Mutating a minibinder against a dinitrogenase iron-molybdenum cofactor biosynthesis protein

The target is a dinitrogenase iron-molybdenum cofactor biosynthesis protein from Eubacteriales.

Target sequence: MTYRVALASSDGIVVNRHFGKSEKFQIYEVNDEHEAKFIEERENTPSCQEFEHSEEALLKTIKVIKDCRVVFVSRIGAGAYDELRRHGIEAFEMVREVNEIIEKLKKTNIKYLS

Starting binder sequence: VAELDEEELEALFANFARSSDNPEANLLYLRFMFDILQERFERGEASEELRRFFRRLIREMRRFLRREKDDGEVRRLLRRAEEFYREYQ

A model of the two together, with the target as the first chain:
């Protein structure tokens, strides 16, 4: 079994972006054979602007990572968190190196297959 | 450095509680918290605060297993955590 992971990072090295402000997502694929591989970097137009957020903009950001089961961000608001869960995506607030997170995921069996 | 781990551990515990209705997410949070604590203890950097987090982690795994009695992953993780904590006393 395999699943995809999105990580909100401005530099590809550290998870350092709020979900609603992320311009880039690193995409990894992880399996239960202790393997992970980098798939691609995805561009995104941030869904959270200075003055207000819109549900349409949030849904567009979710579409960028709709094939992922988990997303790592530095922060996420309750509304976005709930919407991600409605789409089968669990959000984790964690400011750590991308490689550190991926190495730990390789040791974890996640049963988020749909 | 140690302050960053403590802040991150507090956030992980809060998110673990926030995801209490999702056993799969709970497992991932428990693993991340254990890995953080294990790495610090292995480096010889186990402060009293980090020991407190470790005891809290063990309590939360035991509480989880009262709800999800047949979860082999958390049961195995708990056994590892208990053995590890005893080794570093």
């Amino acid at each position: 079994m395999t699943y995809r992971v999105a990580l909100a990072s401005s530099d590809g090295i550290v998870v350092n972006r709020h979900f609603g402000k992320s311009e880039k997502f690193q995409i990894y694929e992880v399996n239960d054979e202790h393997e992970a591989k980098f798939i691609e970097e995805r561009e995104n137009t941030p869904s959270c602007q200075e003055f207000e957020h819109s549900e349409e903009a949030l849904l567009k950001t979710i579409k960028v990572i709709k094939d992922c089961r988990v997303v790592f961000v530095s922060r996420i608001g309750a509304g976005a968190y709930d919407e991600l869960r409605r789409h089968g995506i669990e959000a984790f607030e964690m400011v750590r190196e991308v490689n550190e997170i991926i190495e730990k995921l390789k040791k974890t069996n996640i049963k988020y297959l749909s | 450095v140690a302050e960053l781990d403590e802040e991150e551990l507090e956030a992980l515990f809060a998110n673990f509680a926030r995801s209490s209705d999702n056993p799969e997410a709970n497992l991932l949070y428990l693993r991340f918290m254990f890995d953080i604590l294990q790495e610090r203890f292995e480096r010889g950097e186990a402060s009293e605060e980090l020991r407190r987090f470790f005891r809290r982690l063990i309590r939360e795994m035991r509480r989880f297993l009262r709800r999800e009695k047949d979860d082999g992953e958390v049961r195995r993780l708990l056994r590892r955590a208990e053995e590890f904590y005893r080794e570093y006393q």

All structures and changes in binding here are a model's predictions, not lab measurements.

The first mutant makes two changes to the starting binder, R18L and E73K. Arg18, in its first helix, rests against the target's Tyr81, and Glu73, in its fourth, hydrogen-bonds to the target's Asn109. The model finds this mutant less likely to bind. It cannot place the binder reliably, so there are no new contacts to read, though leucine may lack the reach to cover the tyrosine ring. The starting design remains the current lead.

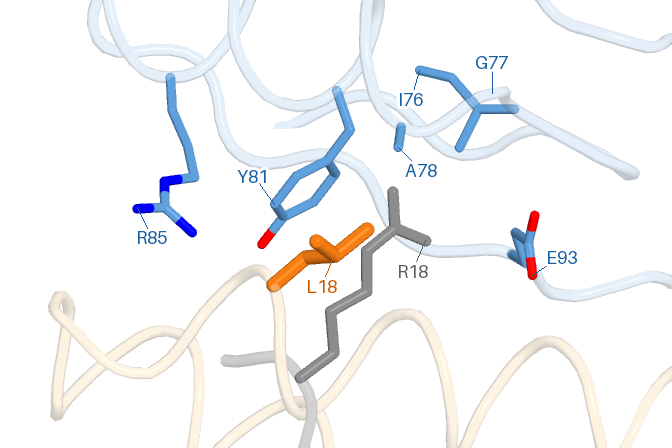
R18L near target Tyr81 and Arg85, with the old side chain in gray, the new one in orange and target residues in blue. Only one of the repeated predictions is pictured each time, with dashes for its possible hydrogen bonds; the text follows the consensus of the predictions, so the two can differ.

Next come D21M and F32E. The binder's loop residue Asp21 forms a salt bridge with target Arg85, while Phe32, in the second helix, nestles among target Phe72, Met94, Ile101 and Lys104. Predicted binding becomes less likely, and no dependable pose emerges. Burying a charge in a mostly oily patch is a plausible cost, as is losing the salt bridge.

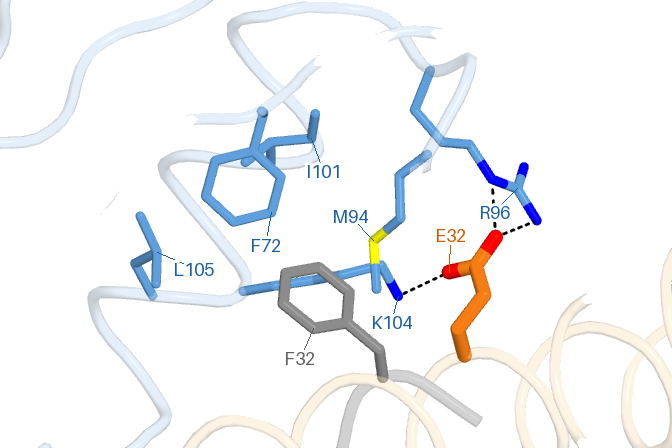
F32E among target Phe72, Met94, Ile101 and Lys104.

R18V and F32W together alter the binder's contacts with target Tyr81 and that same oily patch. This pair is also less likely to bind, by the model, and its placement is uncertain. Tryptophan is hydrophobic but may be too bulky here, while valine may be too short.

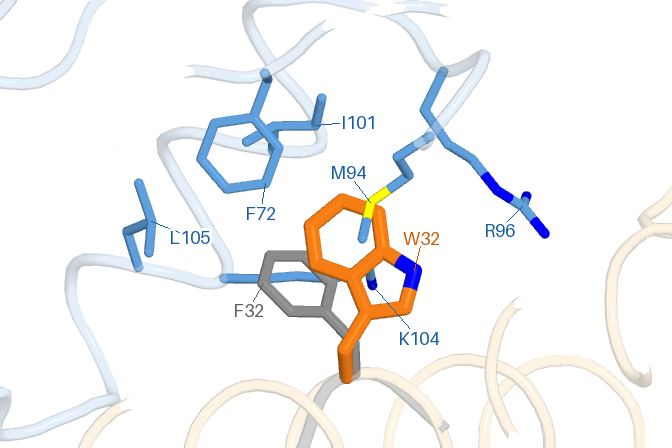
F32W, overlaid on the earlier pose, near target Phe72, Met94 and Ile101.

E8D and I36M change two binder residues that lean on target Arg96, with Glu8 also forming a salt bridge to it. The predicted chance of binding stays about the same, and the current lead is kept. Asp8 only grazes target Val95 and Arg96, and Met36 just brushes that arginine, suggesting that this design tolerates a looser fit there.

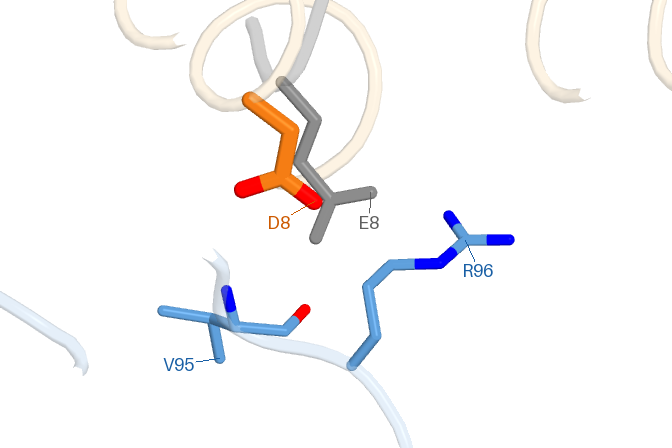
E8D beside target Val95 and Arg96.

L28V and E73D each shorten a side chain by one carbon. Leu28, in the binder's second helix, touches target Phe92, Leu105, Thr108 and Ile110, and Glu73 bonds to target Asn109. The model rates the mutant less likely to bind and settles on no clear pose. Either shorter residue might fail to reach its partners.

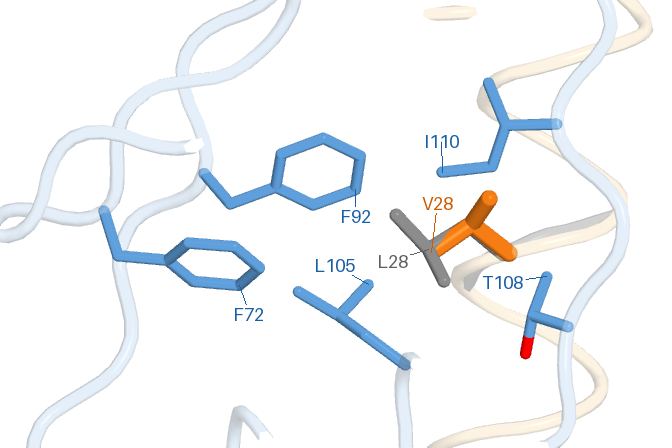
L28V, overlaid on the earlier pose, among target Phe92, Leu105, Thr108 and Ile110.

N22S replaces a binder loop residue that hydrogen-bonds to target Glu90, and F32Y adds a hydroxyl to the ring in the oily patch. Binding is less likely in the prediction, with no trustworthy structure to inspect. The hydroxyl may be hard to bury, or serine may miss the hydrogen bond.

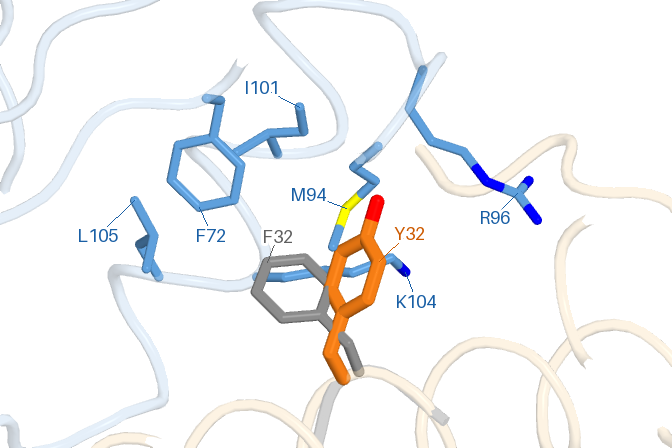
F32Y, overlaid on the earlier pose, near target Phe72, Met94 and Ile101.

Y29K and E39R both fall in the binder's second helix. Tyr29 lies against target Phe92 and hydrogen-bonds to the backbone of target Ala91, while Glu39 sits near the like charge of target Glu100. By the model, this mutant is far less likely to bind. Its pose is unresolved, but losing the tyrosine's ring and hydroxyl could outweigh any relief from charge repulsion.

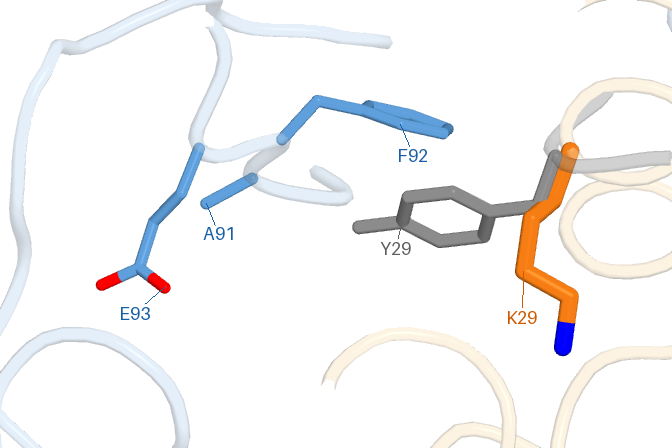
Y29K, overlaid on the earlier pose, beside target Ala91 and Phe92.

D5T and I36A change the binder's Asp5, which forms a salt bridge with target Arg96, and Ile36, which presses against it. The computed likelihood of binding falls, and the binder has no firm placement. Trimming two of the arginine's partners this much may cost more than the gentler E8D and I36M.

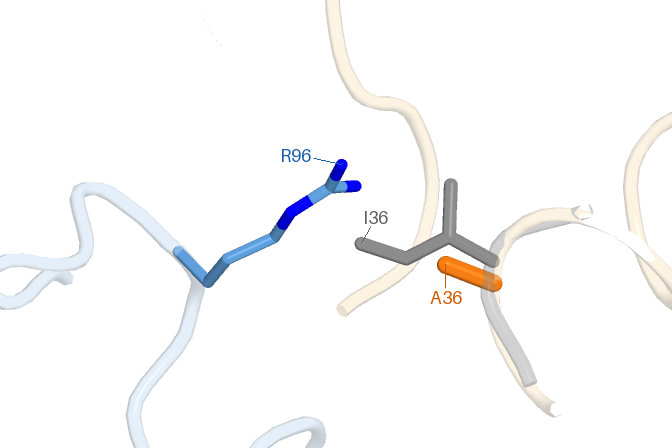
I36A, overlaid on the earlier pose, beside target Arg96.

F32Y returns to the oily patch, now with E24Q, which neutralizes a second-helix residue touching target Tyr112. The model judges the pair less likely to bind and leaves its contacts uncertain. Two setbacks sharing F32Y cast suspicion on the hydroxyl, although neither tests it alone.

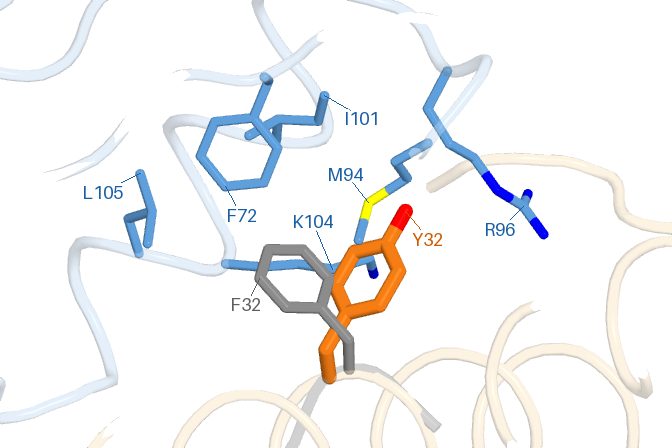
F32Y, overlaid on the earlier pose, near target Met94, Ile101 and Lys104.

R18I and Y29E replace the binder residues that meet target Tyr81 and Phe92, respectively. Predicted binding becomes much less likely, with no reliable pose. Both a positive and a negative replacement for binder Tyr29 have now accompanied large drops, which suggests that its aromatic packing and backbone hydrogen bond matter.

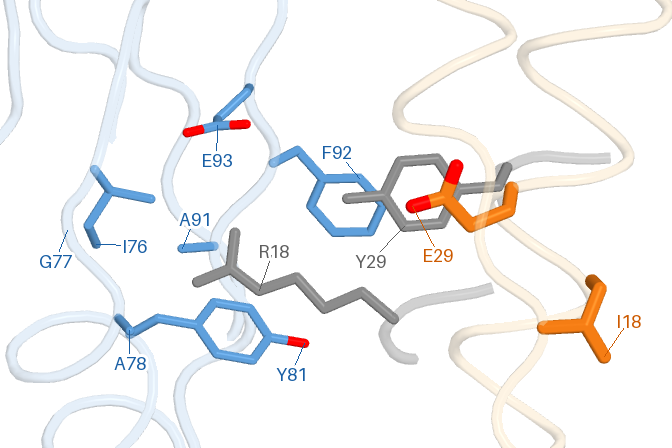
Y29E and R18I, overlaid on the earlier pose, near target Tyr81, Ala91 and Phe92.

In the binder's first helix, E8V and R18A swap out a salt-bridge partner of target Arg96 and the residue resting on target Tyr81. The model considers binding far less likely and offers no convincing arrangement. Two small, uncharged side chains probably cannot supply what the long, charged ones do.

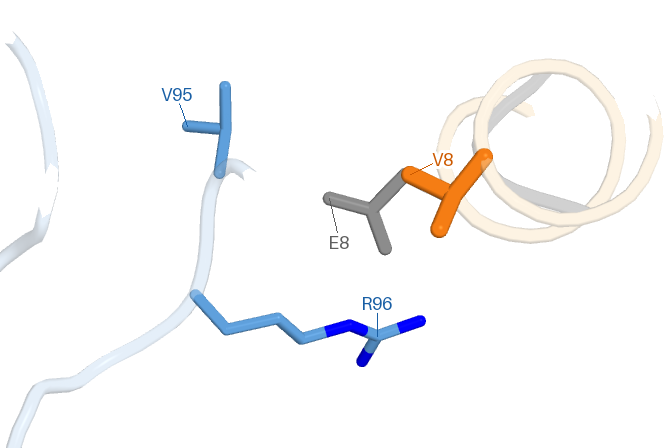
E8V, overlaid on the earlier pose, beside target Val95 and Arg96.

Another mutant combines L12V and E39Y. The binder's Leu12 only skims target Glu93 and Met94, and its Glu39 lies near target Glu100. The predicted chance of binding drops sharply. No pose is dependable, and the modest original contacts do not explain so large a loss.

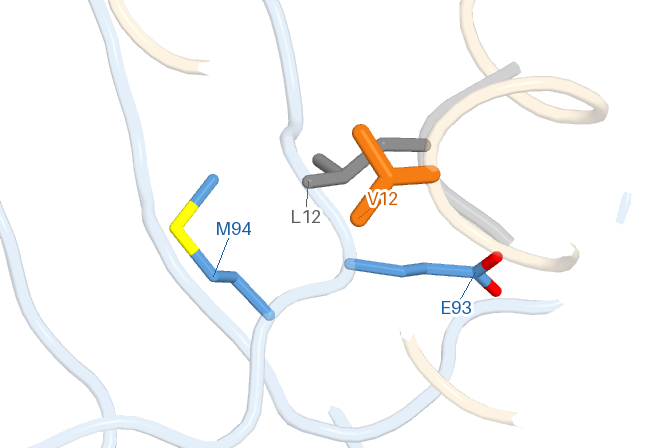
L12V, overlaid on the earlier pose, beside target Glu93 and Met94.

A11H changes a first-helix alanine with no consistent target contact, and E73R replaces the hydrogen-bond partner of target Asn109. This mutant is more likely to bind, by the model, and becomes the current lead. His11 now rests against target Arg75, Arg73 lightly brushes target Thr108, Asn109 and Lys111, and binder Glu24 loses its contact with target Tyr112. The histidine's added contact is a plausible benefit, but the two mutations cannot be separated.

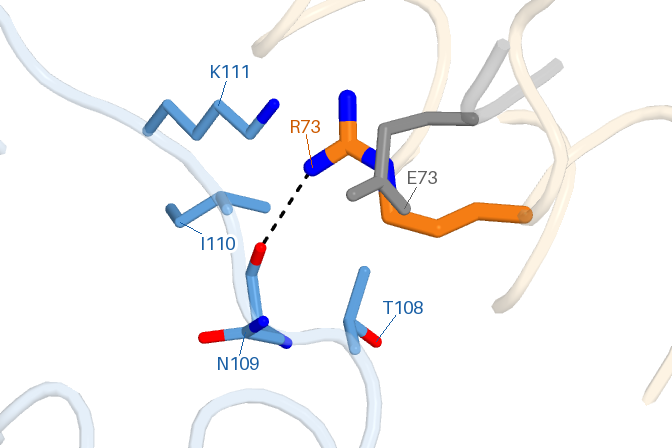
E73R near target Thr108, Asn109 and Lys111.

On that background come E8L and R73M. The binder's Glu8 now only grazes target Arg96, and its Arg73 touches the loop around target Asn109 just as lightly. The model makes binding far less likely and cannot position the binder with confidence. Such faint contacts explain little, though the lost charges might matter at longer range.

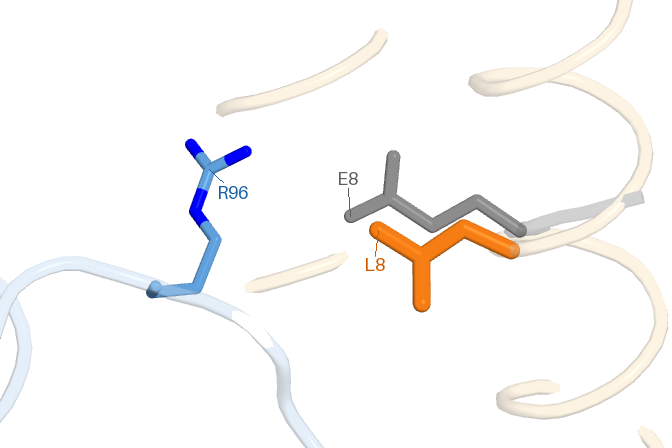
E8L, overlaid on the earlier pose, beside target Arg96.

A2V and R31M follow. The binder's Ala2 has no regular partner on the target, while Arg31, in its second helix, skims target Lys104, Lys107 and Thr108. Binding is predicted to be more likely, so both mutations join the current lead. Met31 settles against target Lys104 and Thr108, Val2 still lacks a stable contact, and binder Leu12 loses its packing against target Met94. Methionine may suit the lysine's hydrocarbon stem without repelling its charge, though Val2 could contribute indirectly.

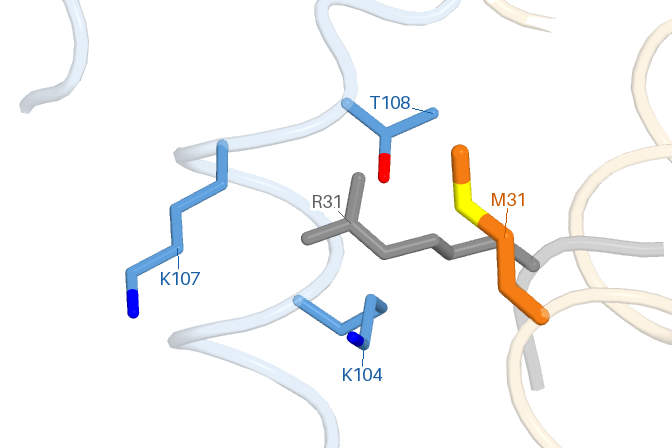
R31M beside target Lys104, Lys107 and Thr108.

H11Y and S19L both sit in the binder's first helix. In the current lead, His11 touches and hydrogen-bonds to both Arg75 and Glu93 of the target, and Ser19 just reaches target Tyr81 and Glu90. The mutant is much less likely to bind, according to the model. Tyr11 still touches both partners but bonds only to the glutamate, and Leu19 meets target Tyr81 and Phe92. Some packing appears elsewhere, yet binder Asn22 and Glu24 lose hydrogen bonds and binder Asn15 loses packing. The lost polar contacts may outweigh the gains.

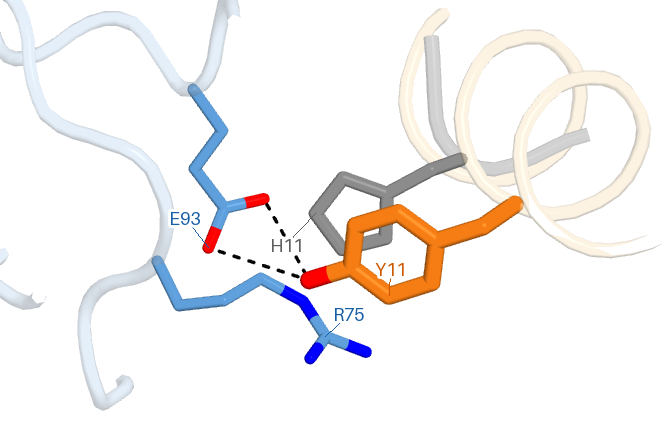
H11Y beside target Arg75 and Glu93.

S19F enlarges that same lightly engaged serine, while F32I shrinks the binder residue now touching target Met94, Ile101 and Lys104. The model finds the pair more likely to bind, and both are carried forward. Phe19 lies against target Glu90 and Phe92, and Ile32 against target Met94, Arg96 and Lys104. Binder Glu8 gains packing and a backbone hydrogen bond at target Val95, and binder Leu12 regains target Met94. In exchange, the binder's Asp21 salt bridge, Asn22 hydrogen bond and Asn15 packing disappear. A better hydrophobic fit along the target's strand may more than repay those losses.

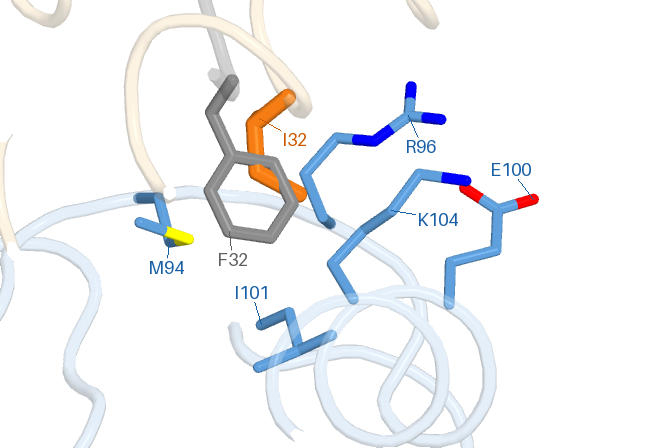
F32I among target Met94, Arg96, Ile101 and Lys104.

With E8R and R73M, two familiar binder positions change again. Glu8 now forms a salt bridge with target Arg75 as well as holding target Val95, and Arg73 hydrogen-bonds to the backbone of target Lys107. Predicted binding becomes far less likely, and no clear pose survives. Reversing the charge at position 8 probably turns attraction into repulsion, and methionine cannot donate arginine's side-chain hydrogen bond.

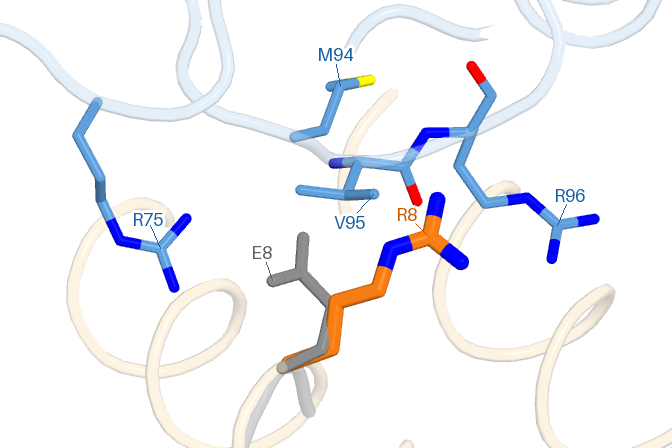
E8R, overlaid on the earlier pose, near target Arg75, Val95 and Arg96.

N15Q lengthens a first-helix residue that hydrogen-bonds to target Glu93, and D71F replaces a binder loop residue with no lasting target contact. By the model, this mutant is more likely to bind, making it the current lead. Gln15 keeps the hydrogen bond and also lies against the glutamate, while binder Glu8 adds contact with target Met94. The longer amide may fit better, although an indirect effect of binder Phe71, which finds no steady target partner, remains possible.

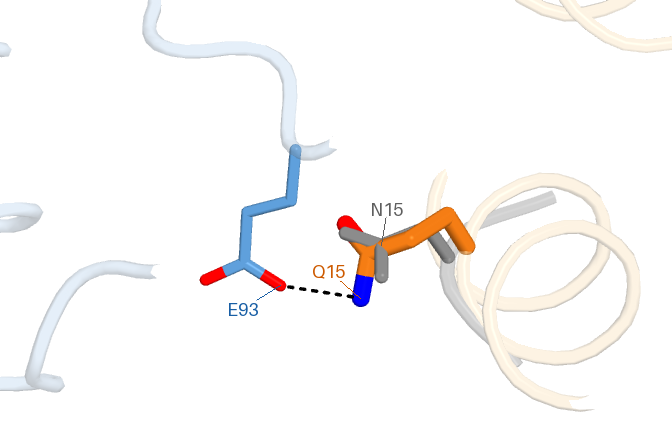
N15Q beside target Glu93.

That mutant is the best design overall, and the model rates it far more likely to bind than the start, with a confidently predicted interface. It carries A2V, A11H, N15Q, S19F, R31M, F32I, D71F and E73R.

Final binder sequence: VVELDEEELEHLFAQFARFSDNPEANLLYLMIMFDILQERFERGEASEELRRFFRRLIREMRRFLRREKDFGRVRRLLRRAEEFYREYQ

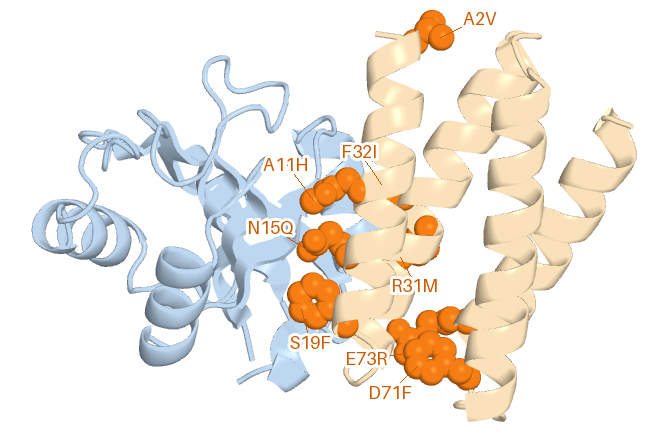
The final complex, with the target in pale blue, the binder in pale orange and side chains that differ from the start as orange spheres.

The predictions favor a binder whose first two helices cover the target's Phe72, Phe92 and Met94 with hydrophobic side chains. Binder Leu12, Phe19, Ala25, Leu28, Tyr29 and Ile32 do that job, with the tyrosine also bonding to the target's backbone. Beside them, binder Met31 lies along target Lys104 and Lys107, and binder Ile36 along target Arg96.

Around this core, the model favors matched polar partners. On the binder, these are Glu8 for target Arg75, His11 and Gln15 for target Glu93, and Asp35 and Glu39 for target Lys104 and Arg96, respectively. The binder's long Arg18 covers target Tyr81, while its Glu24 and Arg73 hydrogen-bond to the target's backbone.

Because every mutant carries two mutations, advice on any single position is an inference. Still, the predictions argue against a charge at binder position 29, a polar or oversized side chain at 32, a shorter one at 28, an aliphatic replacement for Arg18, and the loss of the negative charge at position 8.